Shaping a nanobody against a FAS1-like dehydratase domain

Let us begin with a phenylalanine, sitting on a strand just past a glycine and a proline. Its ring lay in the middle of our site, with charged residues around the rim. The target was a FAS1-like dehydratase domain-containing protein from a Myxococcales bacterium, possibly just one domain of it. Every structure and outcome here was computed by a model, and however plausible, none was checked by experiment.

Here is the target: MAKAEEFVGREYGPFTYHVGHEKIREYASATKNSHPWHHDEAAAEAVGGLMAPPMFAVIPTFKPVIACVSDEELEIDLAKLVHGEQEFQFHRPIRAGDKLITTGCMETVREKGPMYFVKIRTTTTDGDGEAVVTGLWNLVIRI

And here is the starting nanobody: DVQLQASGGGSVQAGGSLRLSCVASQNINDIDFMGWYRQVPGSQRERVALINYEVGRYAGSVEGRFTISRDNAKNSIYLQMNNLKPEDSAVYYCRAYAGLFYWGQGTQVTVSS

Structure prediction before any mutation:
């Protein structure tokens, strides 16, 4: 616990992800989301352009999360991951053409019994520095 | 496996400048991000600056004074350190992430009052 607390607040990244039109359509199709705002640029024009479904945010934020738990000084073995969940708070939708810049931060690390409980915050901005999405990732990793 | 060679440390008076260099053994376009950490004796290494292909990030204590940059042709990143303060004195380490983390050897920076 005391050693792990020394890693709280460390930042990992930046990681850049360029959001493609076809990637949005592929994701929406694969998740059976037929809403025209995720498929049809003409239909989406009224709402500011083609946009990704919310859980698309996993794609640009996954590598930052992996980097946070891959720090060898932390001594966490990702192969022992037992449970993971995420939630996203959007400041605006992710849109086709966005340049997304994400940093991961170790927010908490708690040891309880045979498990580590790790909370990671991902902070994603666009190329102008404006907030797009904040991710909260809760991981449970066997010691 | 990424090998990193850091250089450019030295002694300067407060208010002075130094430029650190870090050469990577592989193409830095294949590295997710790199950066600089620093350590004083008895403390943990702290992040100074990180950079990917497109953007840099800085610790608050150095923002506005330090600039991280990269040169793809020389397979290198740099840390331009301006307006140096005695509290910037430390051993500076280069680090890279490419699926795993890799450390370079340190280079000493000493800022005298």
């Amino acid at each position: 616990m005391a050693k792990a607390e020394e890693f709280v607040g460390r930042e990992y990244g930046p990681f850049t992800y360029h959001v493609g039109h076809e990637k949005i359509r592929e994701y929406a199709s694969a998740t059976k989301n037929s809403h025209p705002w995720h498929h049809d640029e003409a239909a989406a024009e009224a709402v500011g352009g083609l946009m990704a479904p919310p859980m698309f945010a996993v794609i640009p934020t996954f590598k930052p999360v992996i980097a946070c738990v891959s720090d060898e000084e932390l001594e966490i073995d990702l192969a022992k991951l037992v449970h993971g969940e995420q939630e996203f708070q959007f400041h605006r939708p992710i849109r086709a053409g966005d340049k997304l810049i994400t940093t991961g931060c170790m927010e908490t690390v708690r040891e309880k019994g045979p498990m580590y409980f790790v909370k990671i915050r991902t902070t994603t901005t666009d190329g102008d520095g404006e907030a797009v999405v904040t991710g909260l990732w809760n991981l449970v990793i066997r010691i | 496996d990424v090998q990193l060679q850091a250089s450019g440390g030295g002694s300067v008076q407060a208010g002075g400048s130094l430029r650190l260099s870090c050469v990577a053994s592989q193409n830095i376009n294949d590295i997710d991000f790199m950066g600089w950490y620093r350590q004083v004796p008895g403390s943990q290494r702290e992040r100074v600056a990180l950079i990917n292909y497109e953007v840099g990030r800085y610790a608050g204590s150095v923002e506005g004074r330090f600039t991280i940059s990269r040169d793809n042709a020389k397979n290198s990143i740099y840390l331009q350190m301006n307006n140096l303060k005695p509290e910037d004195s430390a051993v500076y380490y280069c680090r890279a992430y490419a699926g795993l983390f890799y450390w370079g050897q340190g280079t000493q920076v000493t800022v005298s009052s």

I number each chain sequentially, without an antibody numbering scheme. That phenylalanine was the target's Phe15, and the binder met it with Asp32, Phe33 and Tyr97. Replacements were always in the binder, and each trial was built on and compared with the best design so far, the template.

The first trial was p.Asp32Ser, in CDR1, where the aspartate rested on the target's Phe15 and formed a salt bridge with its Lys63. Predicted binding was greatly reduced, and no reliable pose emerged. Serine is uncharged, so losing the salt bridge was the likely cause.

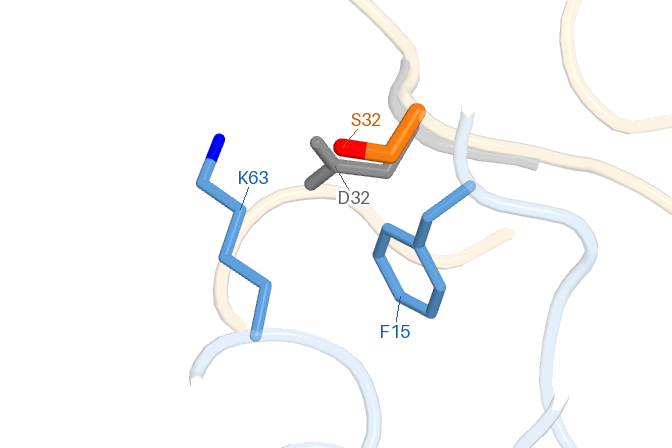
The p.Asp32Ser variant is laid onto the template's pose near Phe15 and Lys63, with the old side chain gray, the new one orange and target residues blue. Throughout, dashed lines are the polar contacts of just the one model drawn; the description keeps to bonds found in a majority of the models.

Next came p.Glu54Asp, in CDR2. The glutamate lay against the target's Thr16, hydrogen-bonded to His18 and paired with Lys99. The modelled interaction got stronger, and this became the template. Aspartate gave up His18 but kept the salt bridge, packed on Thr16 and Lys99, and hydrogen-bonded to Thr16. The binder's Arg57 also gained a salt bridge with the target's Glu11. The shorter acid probably fitted more snugly.

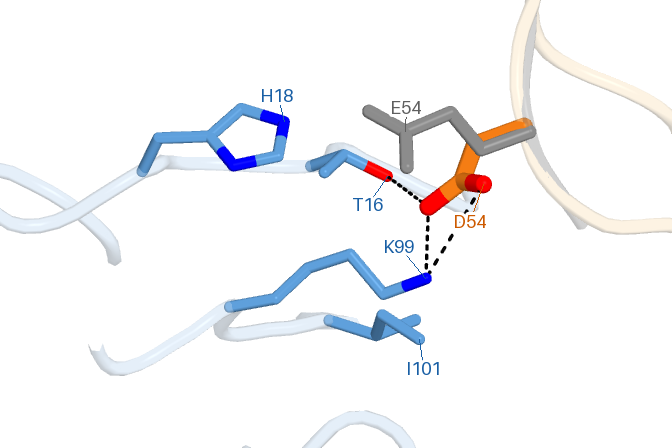
Here p.Glu54Asp is shown with the target's Thr16, His18, Lys99 and Ile101.

In CDR3, p.Arg95Glu was combined with p.Phe101Tyr. The arginine bridged to the target's Asp71 and Glu72, though close to the like charge of Arg10, while the phenylalanine packed against Tyr12, Ala67, Ser70 and Asp71. The predicted effect was strongly negative, with no dependable pose. Setting an acid against acids was a plausible cause, but the added hydroxyl could not be cleared of blame.

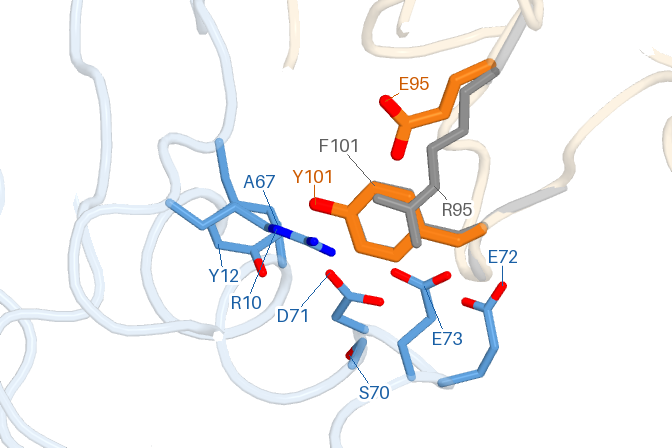
Both p.Arg95Glu and p.Phe101Tyr are overlaid on the template's pose, near the target's Arg10, Tyr12, Asp71 and Glu72.

Back in CDR1, p.Phe33Tyr altered a ring that lay across the target's Tyr12, Gly13 and Phe15. This was expected to reduce affinity. Tyrosine kept that packing and hydrogen-bonded to the Gly13 backbone. Elsewhere the binder's Gln44 gained a bond to the target's Arg10 and its Arg95 no longer sat near that charge, but its Asp54 lost the bond to Thr16. These mixed changes did not clearly explain the result.

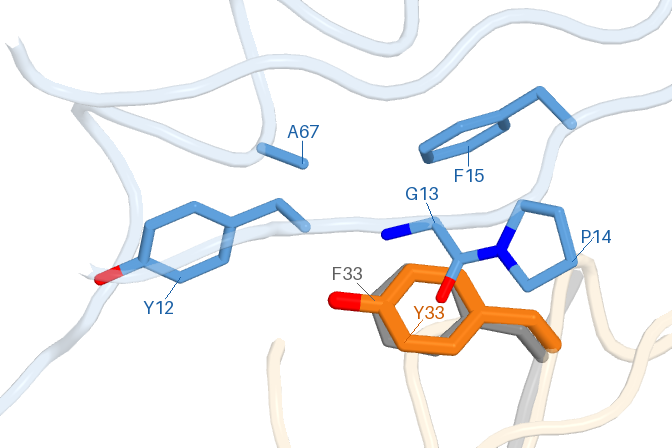
The p.Phe33Tyr replacement is seen against the target's Tyr12, Gly13, Pro14 and Phe15.

The same Phe33 was changed in a trial pairing p.Phe33Trp with p.Ile51Leu, whose CDR2 isoleucine only grazed the target's Pro14. The pair was predicted to be highly deleterious, and the model could not place the binder with confidence. Tryptophan may have been too bulky, or leucine may have disturbed CDR2.

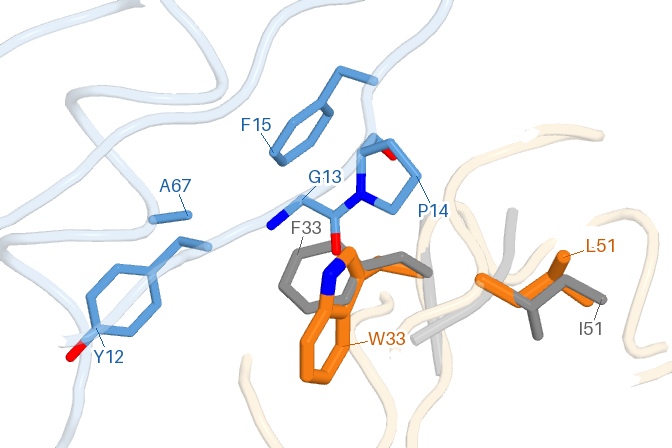
An overlay on the template's pose shows p.Phe33Trp and p.Ile51Leu by the target's Tyr12, Gly13, Pro14 and Phe15.

Then p.Asp54Gln came together with p.Tyr97Val. The aspartate held the target's Thr16 and Lys99, and the CDR3 tyrosine leaned on Phe15 and Ala67. The modelled interaction became far weaker, leaving no trustworthy pose. A charge and an aromatic ring had gone at once, and either might have been responsible.

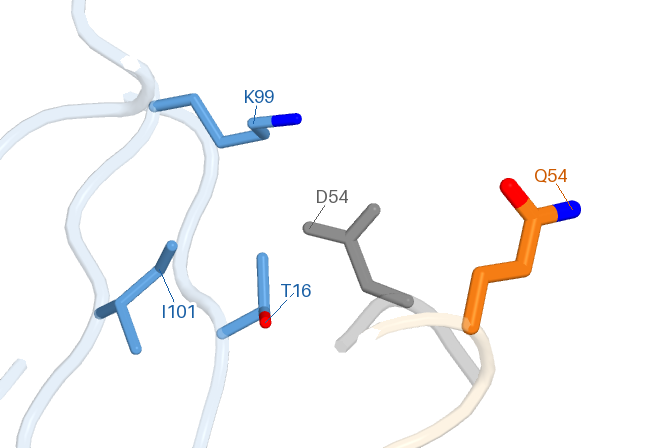
Of this pair, p.Asp54Gln is drawn on the template's pose with the target's Thr16, Lys99 and Ile101.

With p.Tyr97Ser, the ring against the target's Phe15 and Ala67 was replaced on its own. Predicted binding was sharply reduced, and the pose became uncertain. Serine presumably could not cover the surface that the ring had.

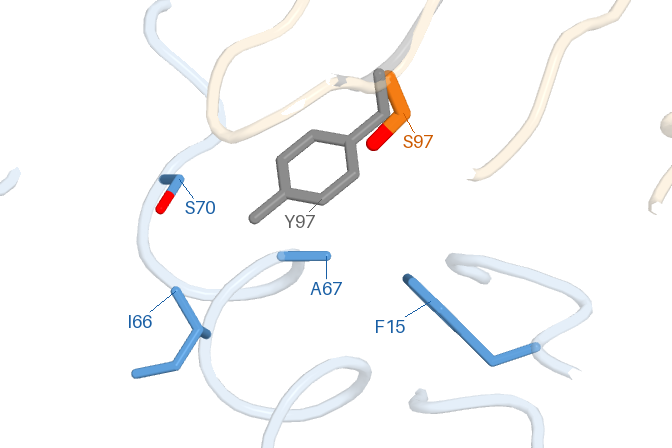
The p.Tyr97Ser variant is superimposed on the template's pose beside the target's Phe15, Ile66, Ala67 and Ser70.

Another trial, p.Tyr97Arg, put a long side chain in place of that same ring. It was expected to reduce affinity severely, again without a settled pose. Length was apparently no substitute for a flat ring, and a positive charge would suit this nonpolar patch near the target's Lys63 poorly.

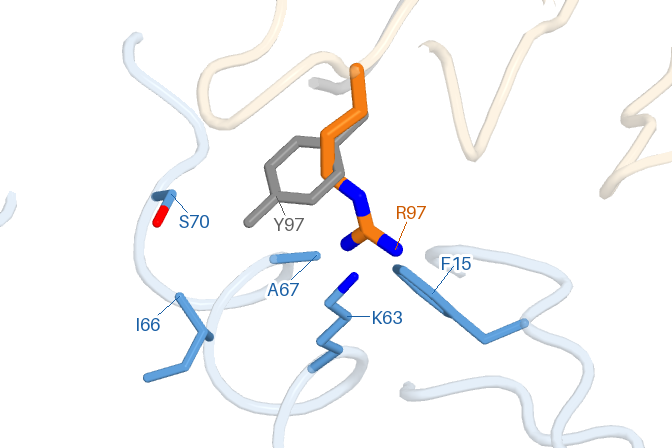
Placed on the template's pose, p.Tyr97Arg appears with the target's Phe15, Lys63, Ile66 and Ala67.

In CDR2, p.Asp54Gln was now joined by p.Arg57Leu. Asp54 engaged the target's Thr16 and Lys99, while Arg57 bridged to Glu11, packed on Pro14 and hydrogen-bonded to Thr103. The predicted effect was heavily negative, and no convincing pose was found. Each replacement removed a salt bridge, so this trial alone could not say which mattered.

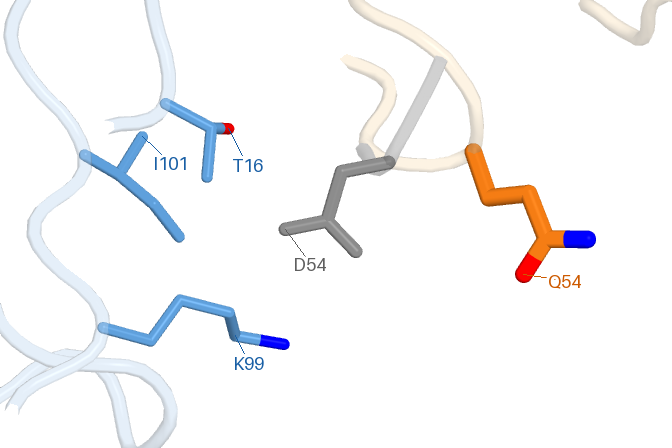
This view shows p.Asp54Gln, set on the template's pose, near the target's Thr16, Lys99 and Ile101.

The single replacement p.Arg57His took away that arginine, with its links to the target's Glu11, Pro14 and Thr103. The modelled interaction got much weaker. Histidine retained only the packing on Pro14. Perhaps its polar ring offered too little in exchange for the lost bonds.

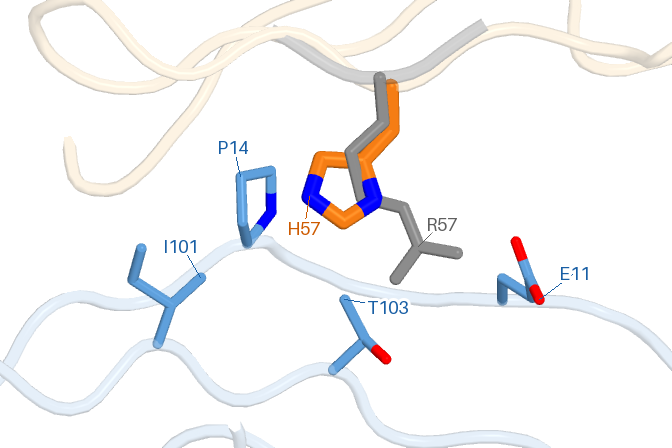
Around p.Arg57His are the target's Glu11, Pro14, Ile101 and Thr103.

Then p.Arg57Leu was tried alone, giving up the same arginine. It was predicted to be beneficial, and it became the template. Leucine also touched only the target's Pro14, while the binder's framework Arg45 gained a salt bridge with the target's Glu73. Since histidine had the same partner, the contact itself did not explain the difference, though an aliphatic side chain may suit proline's nonpolar ring better. This also pointed to Gln54 as the trouble in the earlier pairing.

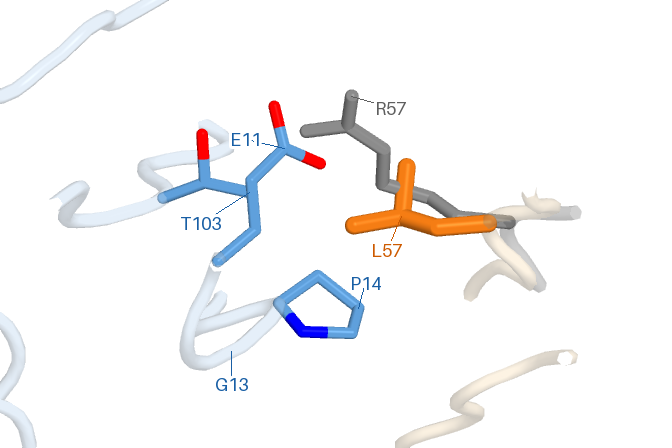
The p.Arg57Leu replacement is pictured with the target's Glu11, Gly13, Pro14 and Thr103.

That leucine on the target's Pro14 was changed in turn by p.Leu57Asp. Predicted binding was drastically reduced, with no credible pose. Aspartate would offer little nonpolar surface and bring a negative charge toward the target's Glu11.

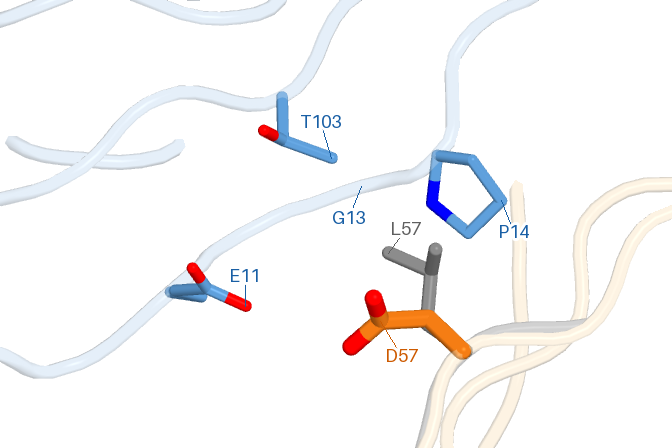
Laid over the template's pose, p.Leu57Asp is shown by the target's Glu11, Gly13, Pro14 and Thr103.

Nearby, p.Asn52Asp changed a CDR2 amide that packed on the target's Pro14 and hydrogen-bonded to its backbone and to Thr16. The predicted effect was negative. Aspartate kept the packing and bonded to Thr16, backbone included, but lost the bond to Pro14. The binder's Asp54 also lost its bond to Thr16, and its Gln44 and Arg45 lost contacts with the target's Glu6 and Arg10. A proline backbone can only accept a hydrogen bond, so asparagine's ability to donate one probably mattered.

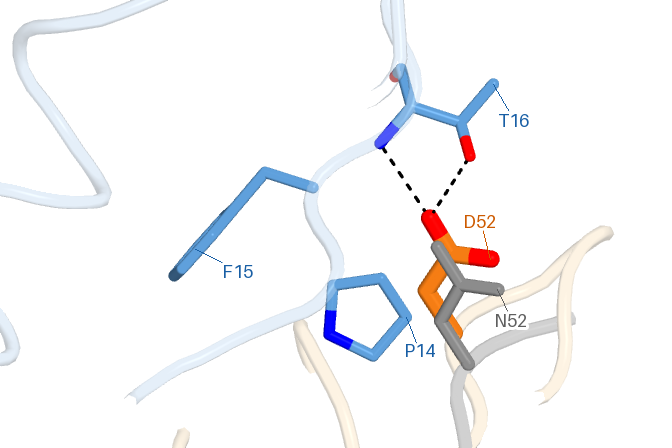
The target's Pro14, Phe15 and Thr16 are drawn around p.Asn52Asp.

With p.Asp32Tyr, an aromatic ring replaced the acid that met the target's Phe15 and Lys63. This was predicted to be strongly deleterious, and the pose could not be trusted. Small serine and large tyrosine had fared alike, suggesting that the missing charge was the problem.

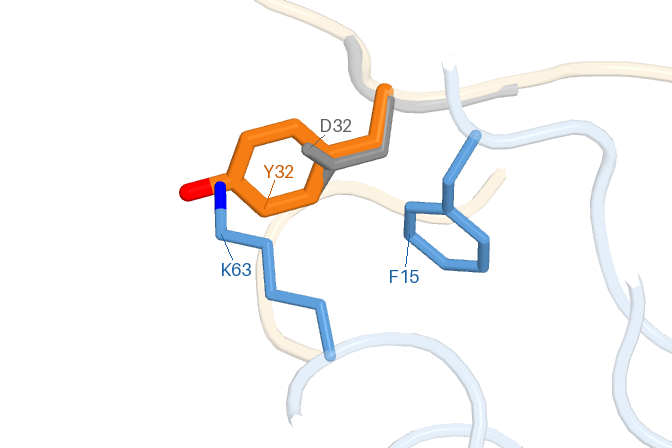
The p.Asp32Tyr variant sits on the template's pose next to the target's Phe15 and Lys63.

The trial of p.Tyr97Leu returned to the ring on the target's Phe15 and Ala67. The modelled interaction weakened greatly, and no firm pose remained. Being hydrophobic was evidently insufficient, and the site seemed to call for tyrosine's size and flat shape.

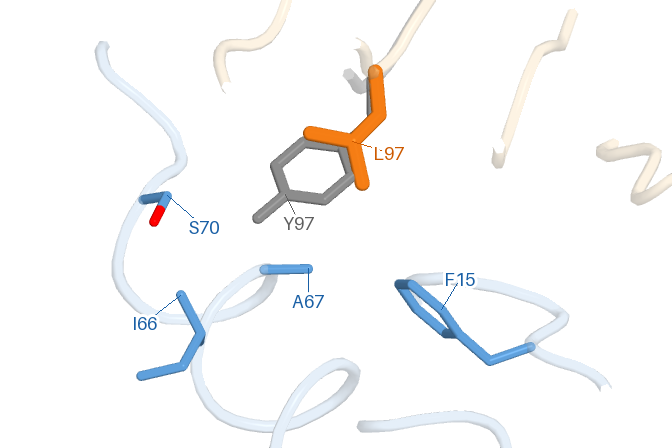
Here p.Tyr97Leu is overlaid on the template's pose with the target's Phe15, Ile66, Ala67 and Ser70.

Next, p.Phe33Tyr was combined with p.Tyr53His. Phe33 covered the target's Tyr12, Gly13 and Phe15, and Tyr53, in CDR2, packed on Thr16 and hydrogen-bonded to His18. The pair was expected to enhance affinity, and both were carried into the template. Tyr33 kept the packing, this time without a bond to Gly13, and His53 made no lasting target contact. The contacts did not account for the gain. Tyr33 alone had been unfavorable, but on an earlier template, and His53 was never tried alone, so neither could take the credit.

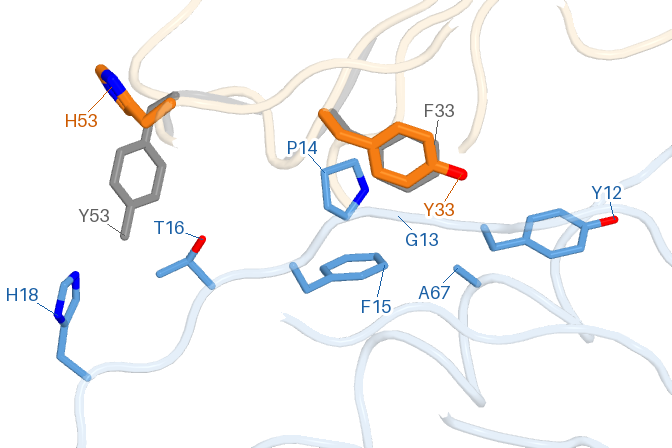
Both p.Phe33Tyr and p.Tyr53His are shown along the target's stretch from Tyr12 to Thr16, with His18.

Then p.His53Ser replaced that histidine, which had no steady partner on the target. Predicted binding was essentially unchanged, and the template kept His53. Serine found no partner either, which probably explained the indifference. Elsewhere, the binder's Tyr33 gained packing on the target's Pro14, its Gln44 and Arg45 lost backbone-mediated hydrogen bonds to Glu6 and Arg10, and its Arg95 no longer lay close to Arg10.

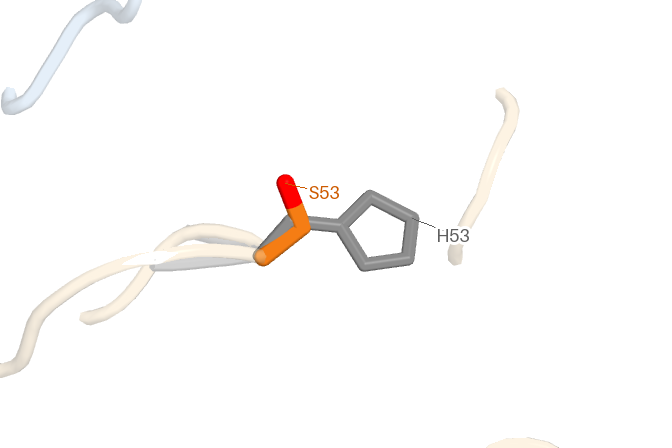
The p.His53Ser replacement is shown with no target residue close enough to draw.

The best design overall therefore carried p.Phe33Tyr, p.Tyr53His, p.Glu54Asp and p.Arg57Leu. Its predicted binding was greatly improved over the start, and its interface was modelled with confidence.

Here is its sequence: DVQLQASGGGSVQAGGSLRLSCVASQNINDIDYMGWYRQVPGSQRERVALINHDVGLYAGSVEGRFTISRDNAKNSIYLQMNNLKPEDSAVYYCRAYAGLFYWGQGTQVTVSS

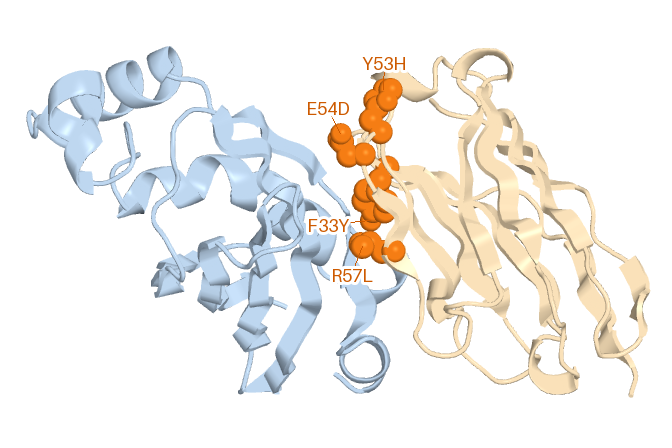
The whole final complex has the target in pale blue and the binder in pale orange, with side chains that differ from the start as orange spheres.

So what did this target want? At the center, the predictions favored tyrosine at binder position 97, against the target's Phe15 and Ala67, and a single aromatic ring at 33, with tyrosine preferred there only in the company of His53 and Leu57. They favored aspartate at 32 for the target's Lys63 and at 54 for its Lys99, and, at its Pro14, a donating asparagine at 52 and a nonpolar leucine at 57. Position 53 accepted histidine or serine.

The binder's Arg95 and Phe101, changed only together, seemed worth keeping against the target's Asp71, Glu72 and Tyr12. Its framework residues Gln44, Arg45, Arg47 and Trp103 added polar contacts with target glutamates but were never varied. The predictions argued against neutralizing 32 or 54, putting an acid at 52 or 57 or histidine at 57, and giving up the ring at 97. Tryptophan at 33 and glutamate at 95 remained suspect, having been tried only alongside other replacements.